# Reshaping a nanobody's interface with a DUF2283 protein

The starting design was a 124-residue nanobody (VHH), modelled with its three binding loops, the CDRs, lying against the strands and nearby loops of a DUF2283 domain-containing protein. All structures and outcomes here were computed, and none was measured in an experiment.

Target sequence: MRKIKYSKDVDILLIELSDKPIDYAEEEGQLIIHFSKEGEPVLIEILDAKDFIINSLSSLLKEEEVIIP

Starting design: DVQLVESGGGLVQPGGSLRLSCAASGFTFSNYALSWFRQAPGKEREFIGAITEYGGIRYYAVSEKGRFTISRDNSKNTLYLQMNSLRPEDTAVYYCAASQFFAASVDEEYLNYWGQGTLVTVSS

In silico complex, binder last:
């Protein structure tokens, strides 16, 4: 049902949310979200996945350090 | 019924520029990620770059960074490749291709549709 794949050659994280056919996409920064004809999310692509993860962790660590000095 | 037709190839001098076009029909163009590949004589086909369904994200092979620009015009069902500072090594047949999602656009095995190719020759 849900499945997470990593495409090493292009550094893209794929998150499969549904088995429904992909119809259209919306793009937001380094994210591409694919939807079914009915508007249900089917697949998420996260480009530059390594940098995405590093930046997310860095933000968490900075926020934690600021909150708990 | 599905067609991808490349055009704009030809003979160009080293250092010159070319703009390739890929006209699409038979499918909803804005639902597909698009890519360019090329194949030089005696070599394997290689990925050049890809562009998302609405053009917000472009991805280029490392070797082509800076010289080539991918764009698309969904109102004209057309994909473009602007090639600058051309070198003899760029001589190849150039192909456009389409896939249902962006990660698949870089892998020949998962591409849904291919064009027939247009020849670019870079020579004095």
């Amino acid at each position: 049902m849900r499945k997470i794949k990593y495409s090493k050659d292009v550094d893209i994280l794929l998150i499969e949310l549904s088995d429904k056919p992909i119809d259209y996409a919306e793009e937001e920064g380094q994210l591409i979200i694919h939807f079914s004809k009915e508007g249900e999310p089917v697949l998420i692509e996260i480009l530059d996945a390594k940098d995405f993860i590093i930046n997310s962790l860095s933000s968490l660590l900075k926020e934690e350090e600021v909150i708990i000095p | 019924d599905v067609q991808l037709v490349e055009s704009g190839g030809g003979l160009v001098q080293p250092g010159g520029s070319l703009r390739l076009s890929c006209a699409a029909s038979g499918f909803t163009f804005s639902n597909y990620a698009l890519s360019w590949f090329r194949q030089a004589p005696g070599k394997e086909r290689e990925f050049i770059g890809a562009i998302t369904e609405y053009g917000g994200i472009r991805y280029y092979a490392v070797s082509e960074k800076g010289r080539f620009t991918i764009s698309r015009d969904n109102s004209k069902n057309t994909l473009y490749l602007q090639m600058n500072s051309l070198r003899p090594e760029d001589t190849a047949v150039y192909y456009c291709a389409a896939s249902q999602f962006f990660a698949a656009s870089v892998d020949e095995e998962y591409l849904n549709y291919w064009g027939q190719g247009t020849l670019v020759t870079v020579s004095s």

Residues are numbered sequentially along each chain, with no antibody scheme. In CDR3, the binder's F101 rested on target H34, L43 and E45. Binder F102 and A103 together covered target I12, L14, I32 and L47, and both made backbone hydrogen bonds to target E45. CDR2 gathered around target E27, which hydrogen-bonded to binder T52 and the backbones of Y54 and G56. In CDR1, N31 bonded to the backbone of target D23. This design was the first running best.

## Design 1: G55A and V106A

In silico, the affinity of the G55A, V106A variant declined relative to the running best. G55 in CDR2 had grazed target E27, and V106 in CDR3 had leaned on target V10. The variant could not be placed reliably. Alanine may have restricted the CDR2 backbone, fallen short of target V10, or both. Neither swap was kept.

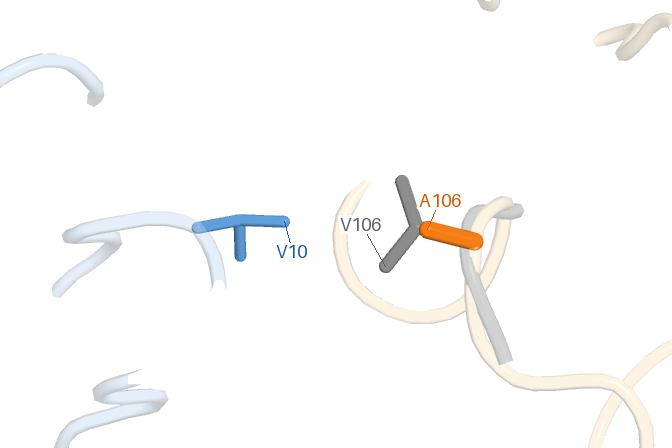
V106A near target V10, with the variant laid onto the earlier pose, the old side chain in gray, the new one in orange and the target in blue. Each close-up shows one of several predicted models, with close polar atoms joined by dashes; the discussion ignores those that don't recur across predictions.

## Design 2: I57S

I57S in CDR2 gave what was predicted to be a far better binder than the running best. Isoleucine had packed against target L47, whereas serine only brushed target L47 and E27. The contacts alone did not explain the gain, though a small polar residue may have fitted more comfortably beside the hydrogen bonds around target E27. This design became the running best.

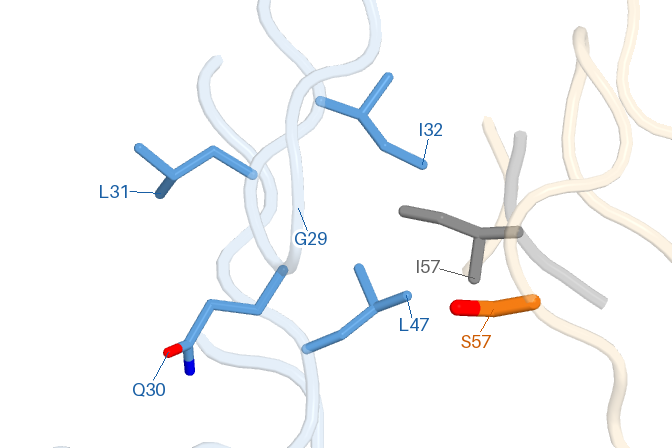
I57S with target G29, Q30, L31, I32 and L47.

## Design 3: F101I and F102W

With F101I and F102W in CDR3, the modelled association deteriorated sharply. In the running best, F101 lay against target L14, H34, L43 and E45, and F102 against target I12 and L47. The variant had no dependable pose and was dropped. Both replacements were hydrophobic, which suggested that this surface also demanded a particular shape.

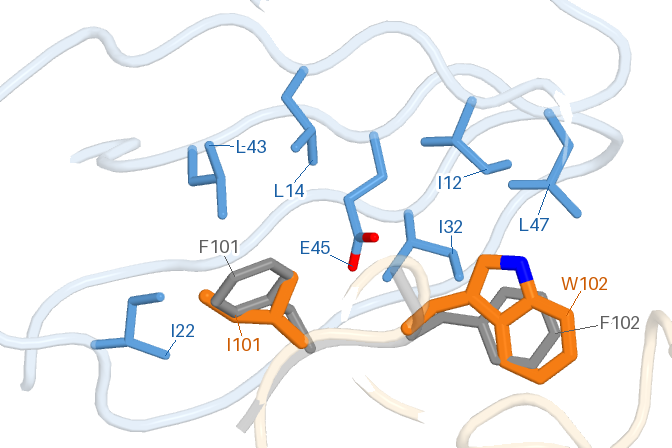
F101I and F102W with target I12, L14, I32, L43, E45 and L47.

## Design 4: F101A and F102I

The computed affinity of the F101A, F102I variant fell far below that of the running best. The swaps removed both aromatic rings from the target's strands, and no convincing complex emerged. The smaller side chains probably left nonpolar surface uncovered, although their separate effects could not be told apart. Both phenylalanines stayed.

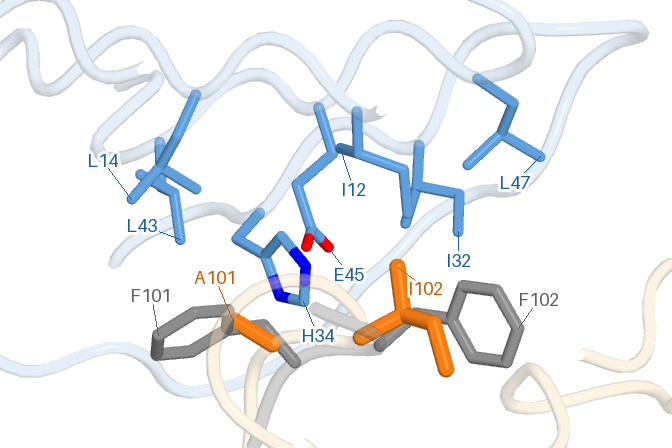
F101A and F102I with target I12, L14, H34, L43, E45 and L47.

## Design 5: A103V

A103V in CDR3 made a binder expected to be far poorer than the running best, and it was rejected. Alanine had set its methyl group against target I12 and L14 while its backbone bonded to target E45. With valine, the binding position became uncertain. Valine branches right next to the backbone, so it may have crowded this close approach.

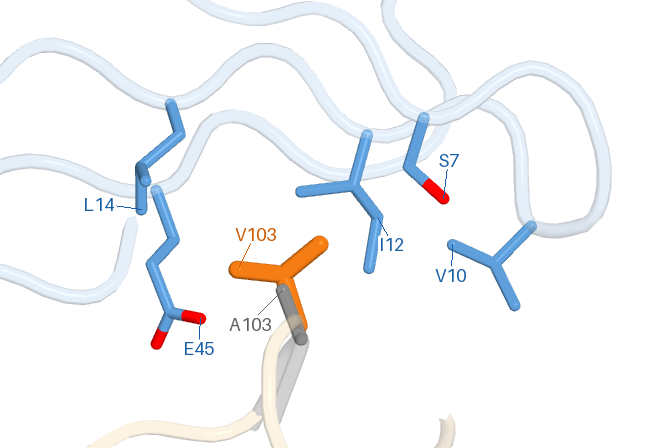
A103V with target S7, V10, I12, L14 and E45.

## Design 6: A103L and A104G

With A103L and A104G, the predicted association weakened. Leucine kept alanine's contacts and also reached target S7, while binder position 104 had no lasting contact before or after. Elsewhere, binder E53 gained a backbone hydrogen bond to target E27, and F102 met target I32. These additions did not account for the decline, a reminder that extra contacts need not mean a better fit. The pair was set aside.

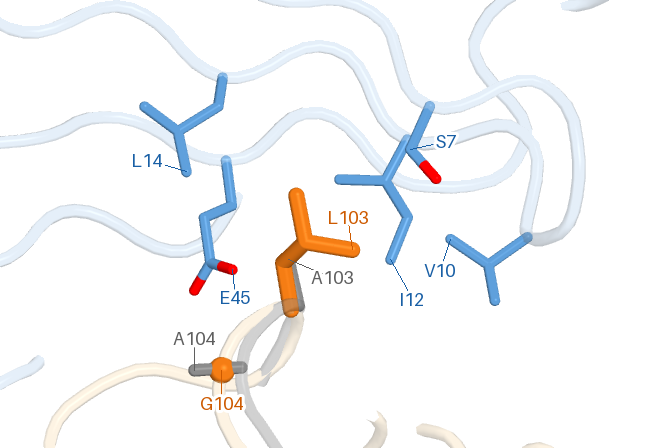
A103L and A104G with target S7, V10, I12, L14 and E45.

## Design 7: N31M and A103F

In silico, the N31M, A103F variant's affinity dropped steeply relative to the running best. In CDR1, methionine rested on target D23 but lost asparagine's hydrogen bond to that backbone and its packing against target Y24. Binder F103 retained alanine's contacts and added packing on target E45.

Next door, binder F101 left target L14 and E45 and met target I22. Binder F102 gained target I32, and binder E53 lost target A25. The new ring may have displaced its neighbour, but the missing CDR1 bond could also have mattered. Neither swap was retained.

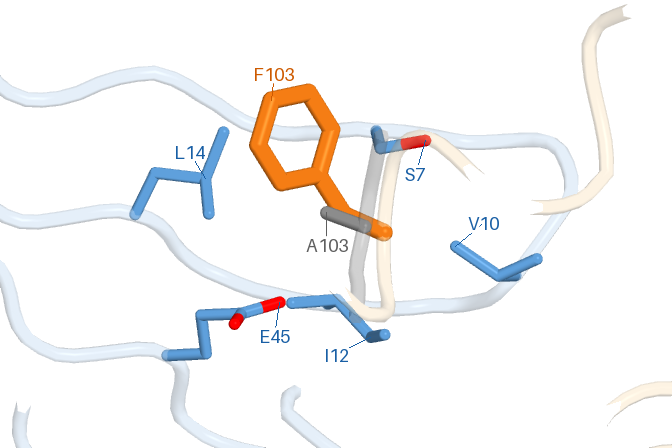
A103F with target S7, V10, I12, L14 and E45.

## Design 8: F102Y

F102Y yielded a much poorer predicted binder than the running best. Tyrosine preserved the packing on target I12 and L47 and the backbone bond to target E45, and it also touched target I32. Since the only chemical difference was a hydroxyl, a plausible cost was placing that polar group among hydrophobic side chains without a hydrogen-bond partner. Phenylalanine remained.

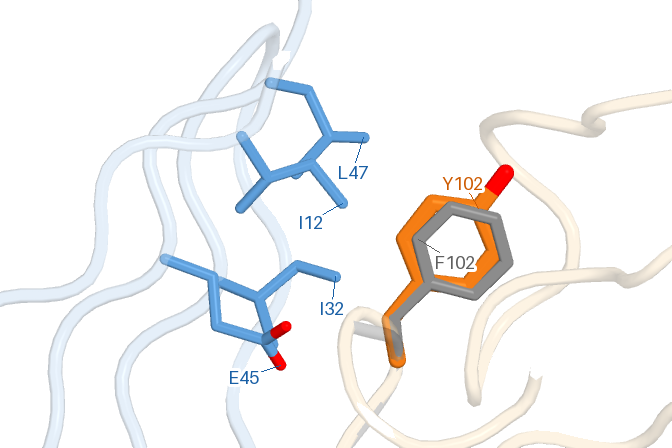
F102Y with target I12, I32, E45 and L47.

## Design 9: L34M and A104G

With L34M in CDR1 and A104G in CDR3, the modelled association improved. Neither position touched the target consistently before or after, so contacts offered no explanation. Methionine might have adjusted the nanobody's internal packing, or glycine might have let CDR3 bend more easily, but neither was tested alone. Both joined I57S in the new running best.

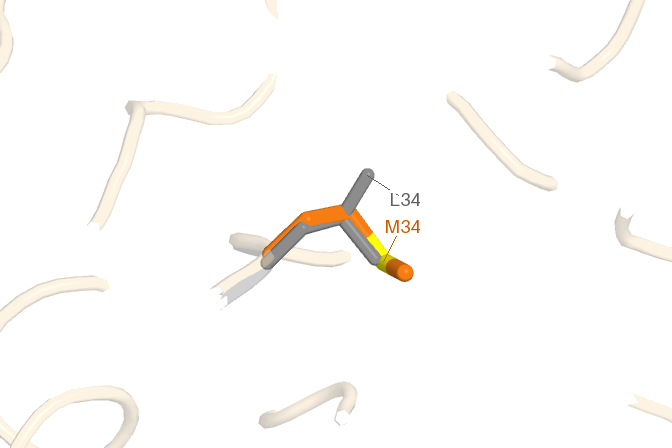
L34M, with no target residue close enough to be drawn.

## Design 10: N31R and Q100F

The N31R, Q100F variant's computed affinity declined greatly relative to the running best. Arginine kept asparagine's contacts with target D23 and Y24 and added a salt bridge to that aspartate. In CDR3, Q100 had packed on target I22, hydrogen-bonded to its backbone, and used its own backbone to bond to target H34. Phenylalanine merely skimmed both residues. Losing those bonds was a likely cause, though arginine could not be excluded. Both swaps were discarded.

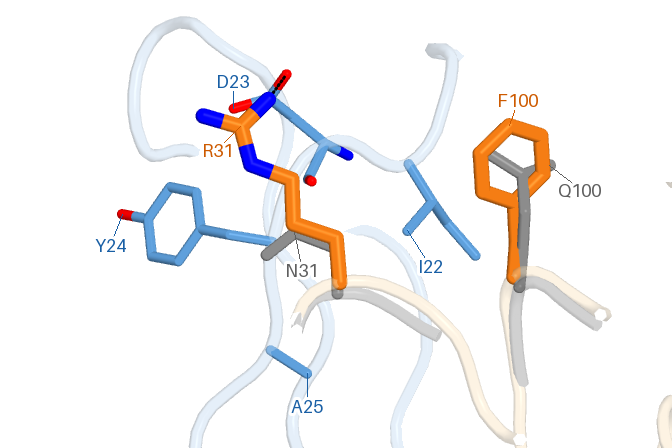
N31R and Q100F with target I22, D23, Y24 and A25.

## Design 11: N31R and G55R

N31R and G55R produced a binder predicted to be far poorer than the running best. Binder N31 had bonded to the backbone of target D23, and G55 had lain beside target E27. Despite those acidic neighbours, the two positive charges brought no trustworthy pose. Arginine's bulk or the loss of glycine's flexibility may have outweighed any attraction. The running best stood.

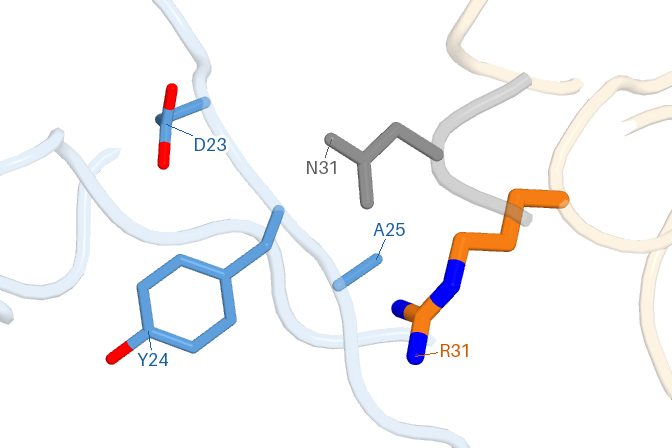
N31R with target D23, Y24 and A25.

## Design 12: L111Y

With L111Y, late in CDR3, the predicted association deteriorated severely. Leucine had made no persistent contact with the target, yet the tyrosine variant could not be positioned with confidence. The effect was presumably indirect, perhaps through the packing that supported the loop's shape. Leucine was kept.

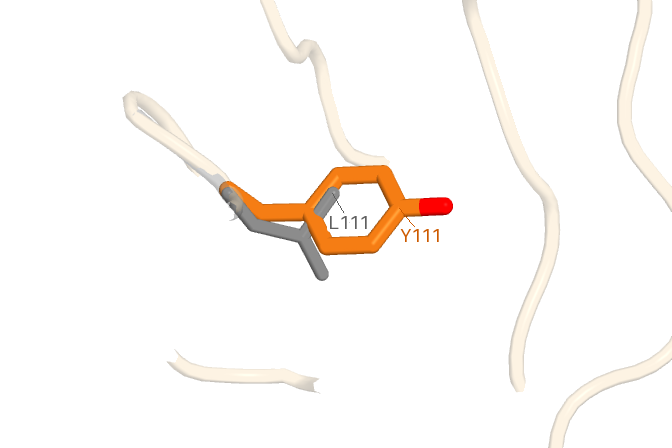
L111Y laid onto the earlier design's pose, with no target residue near enough to be drawn.

## Design 13: E53I

In silico, the E53I variant's affinity improved over the running best. This CDR2 glutamate had packed on target A25 while holding its negative charge near target E27 and E45. Isoleucine lay along target A25, E26 and E27 and made a backbone hydrogen bond to the last of these. Binder Y54 also gained a hydrogen bond to target E26. Relief of charge repulsion probably let the loop settle against the acidic strand. The swap was carried into the new running best.

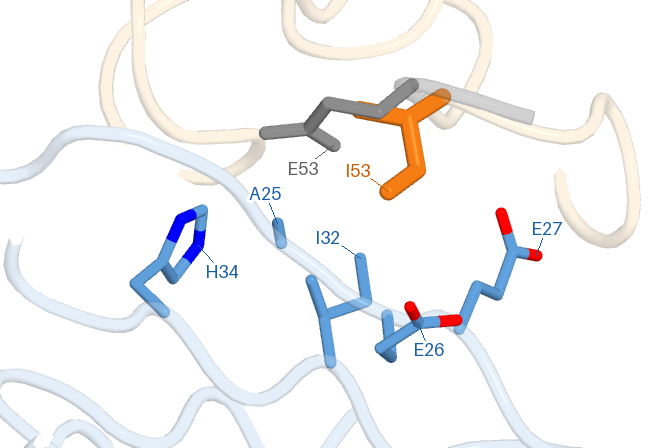
E53I with target A25, E26, E27, I32 and H34.

## Design 14: F102A

F102A gave a poorer predicted binder than the running best and was not kept. Alanine held the backbone bond to target E45 but no longer reached target I12 or L47. Binder Y54, Y59 and Q100 lost hydrogen bonds to target E26, D9 and I22, respectively, while F101 gained packing on target I22 and A103 a backbone bond to target S7. The ring thus seemed both to cover hydrophobic surface and to steady the wider interface.

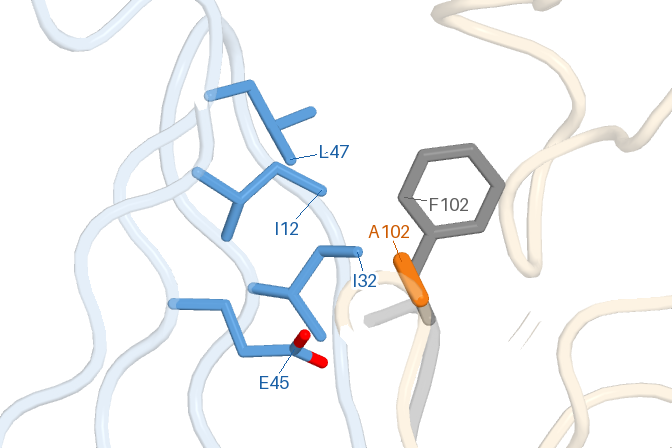
F102A with target I12, I32, E45 and L47.

## Design 15: S57G and A103I

With S57G and A103I, the computed association worsened greatly. Glycine, like serine, made only glancing contact with target E27 and L47. Isoleucine kept alanine's contacts and extended to target S7. Binder F101 picked up target I22, but Q100 lost its hydrogen bonds to target I22 and H34. Added bulk at position 103 may have nudged CDR3 out of place, though a looser CDR2 could have contributed. The pair was dropped.

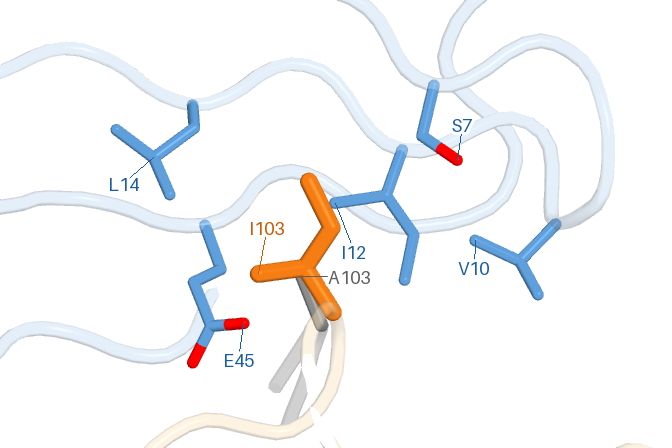
A103I with target S7, V10, I12, L14 and E45.

## Design 16: F102I and A103L

The modelled affinity of the F102I, A103L variant fell far short of the running best, which stayed in place. The original ring and methyl group had covered target I12, L14 and L47, whereas the variant found no reliable pose. Two medium-sized side chains apparently could not stand in for a large one beside a small one.

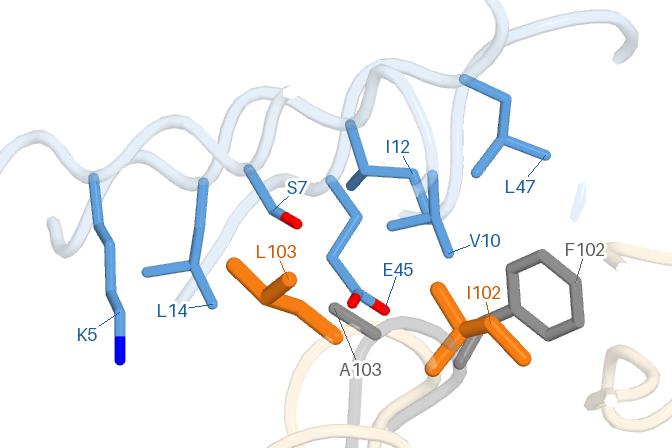
F102I and A103L with target S7, V10, I12, L14, E45 and L47.

## Design 17: I53G and F102I

I53G and F102I left a binder expected to be much weaker than the running best. Glycine removed the side chain that had lain along target A25 to E27, and isoleucine replaced the ring on target I12 and L47. The resulting complex was too uncertain to interpret, and either loop or both may have suffered. Neither swap was adopted.

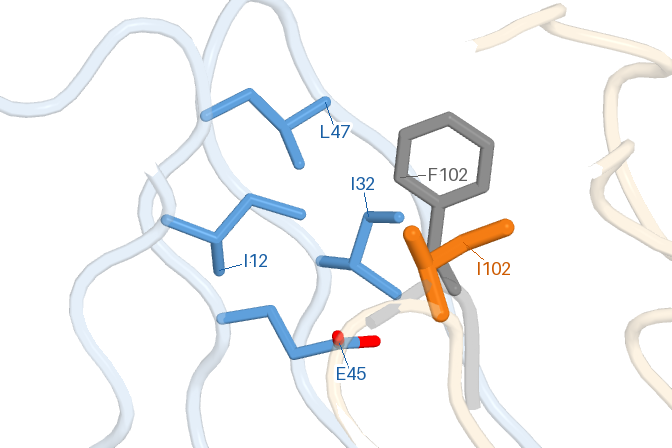
F102I with target I12, I32, E45 and L47.

## The overall best design

Design 13, carrying L34M, E53I, I57S and A104G, was the overall best. It was predicted to bind far better than the start, and its interface was modelled with confidence.

Final sequence: DVQLVESGGGLVQPGGSLRLSCAASGFTFSNYAMSWFRQAPGKEREFIGAITIYGGSRYYAVSEKGRFTISRDNSKNTLYLQMNSLRPEDTAVYYCAASQFFAGSVDEEYLNYWGQGTLVTVSS

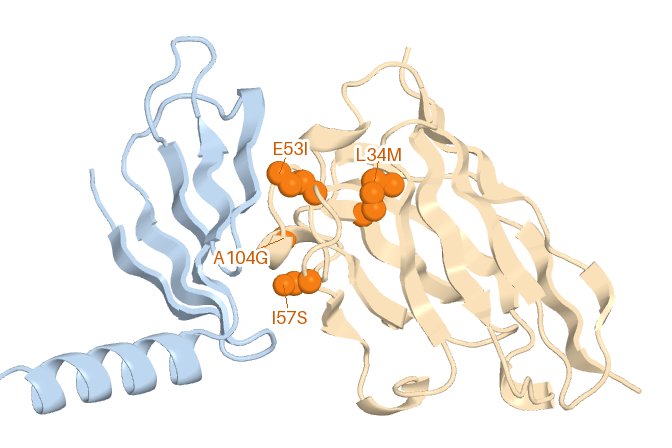
The whole final complex, with the target in pale blue, the binder in pale orange and the side chains that differ from the start as orange spheres.

## What this target wants from a binder

The predictions favored a CDR3 shaped closely to the target's strands. Binder Q100 supplied hydrogen bonds to target I22 and H34, phenylalanines at 101 and 102 covered the surface around target I12, H34, L43 and L47, and a small alanine at 103 tucked against target I12 and L14. The backbone at 102 and 103 held target E45.

In CDR2, they favored an uncharged, hydrophobic isoleucine at 53 and a small serine at 57, with T52 and the loop's backbone bonding to target E27. At the edges, binder N31 bonded to the backbone of target D23, while Y59 and V106 covered target V10. Binder M34 and G104 were favored as a pair.

The predictions argued against a negative charge at binder position 53, a hydroxyl or a missing ring at 102, larger side chains at 103, and tyrosine at 111. Replacing binder N31, G55, Q100, F101 or V106 was also disfavored, though only ever in combination with another swap.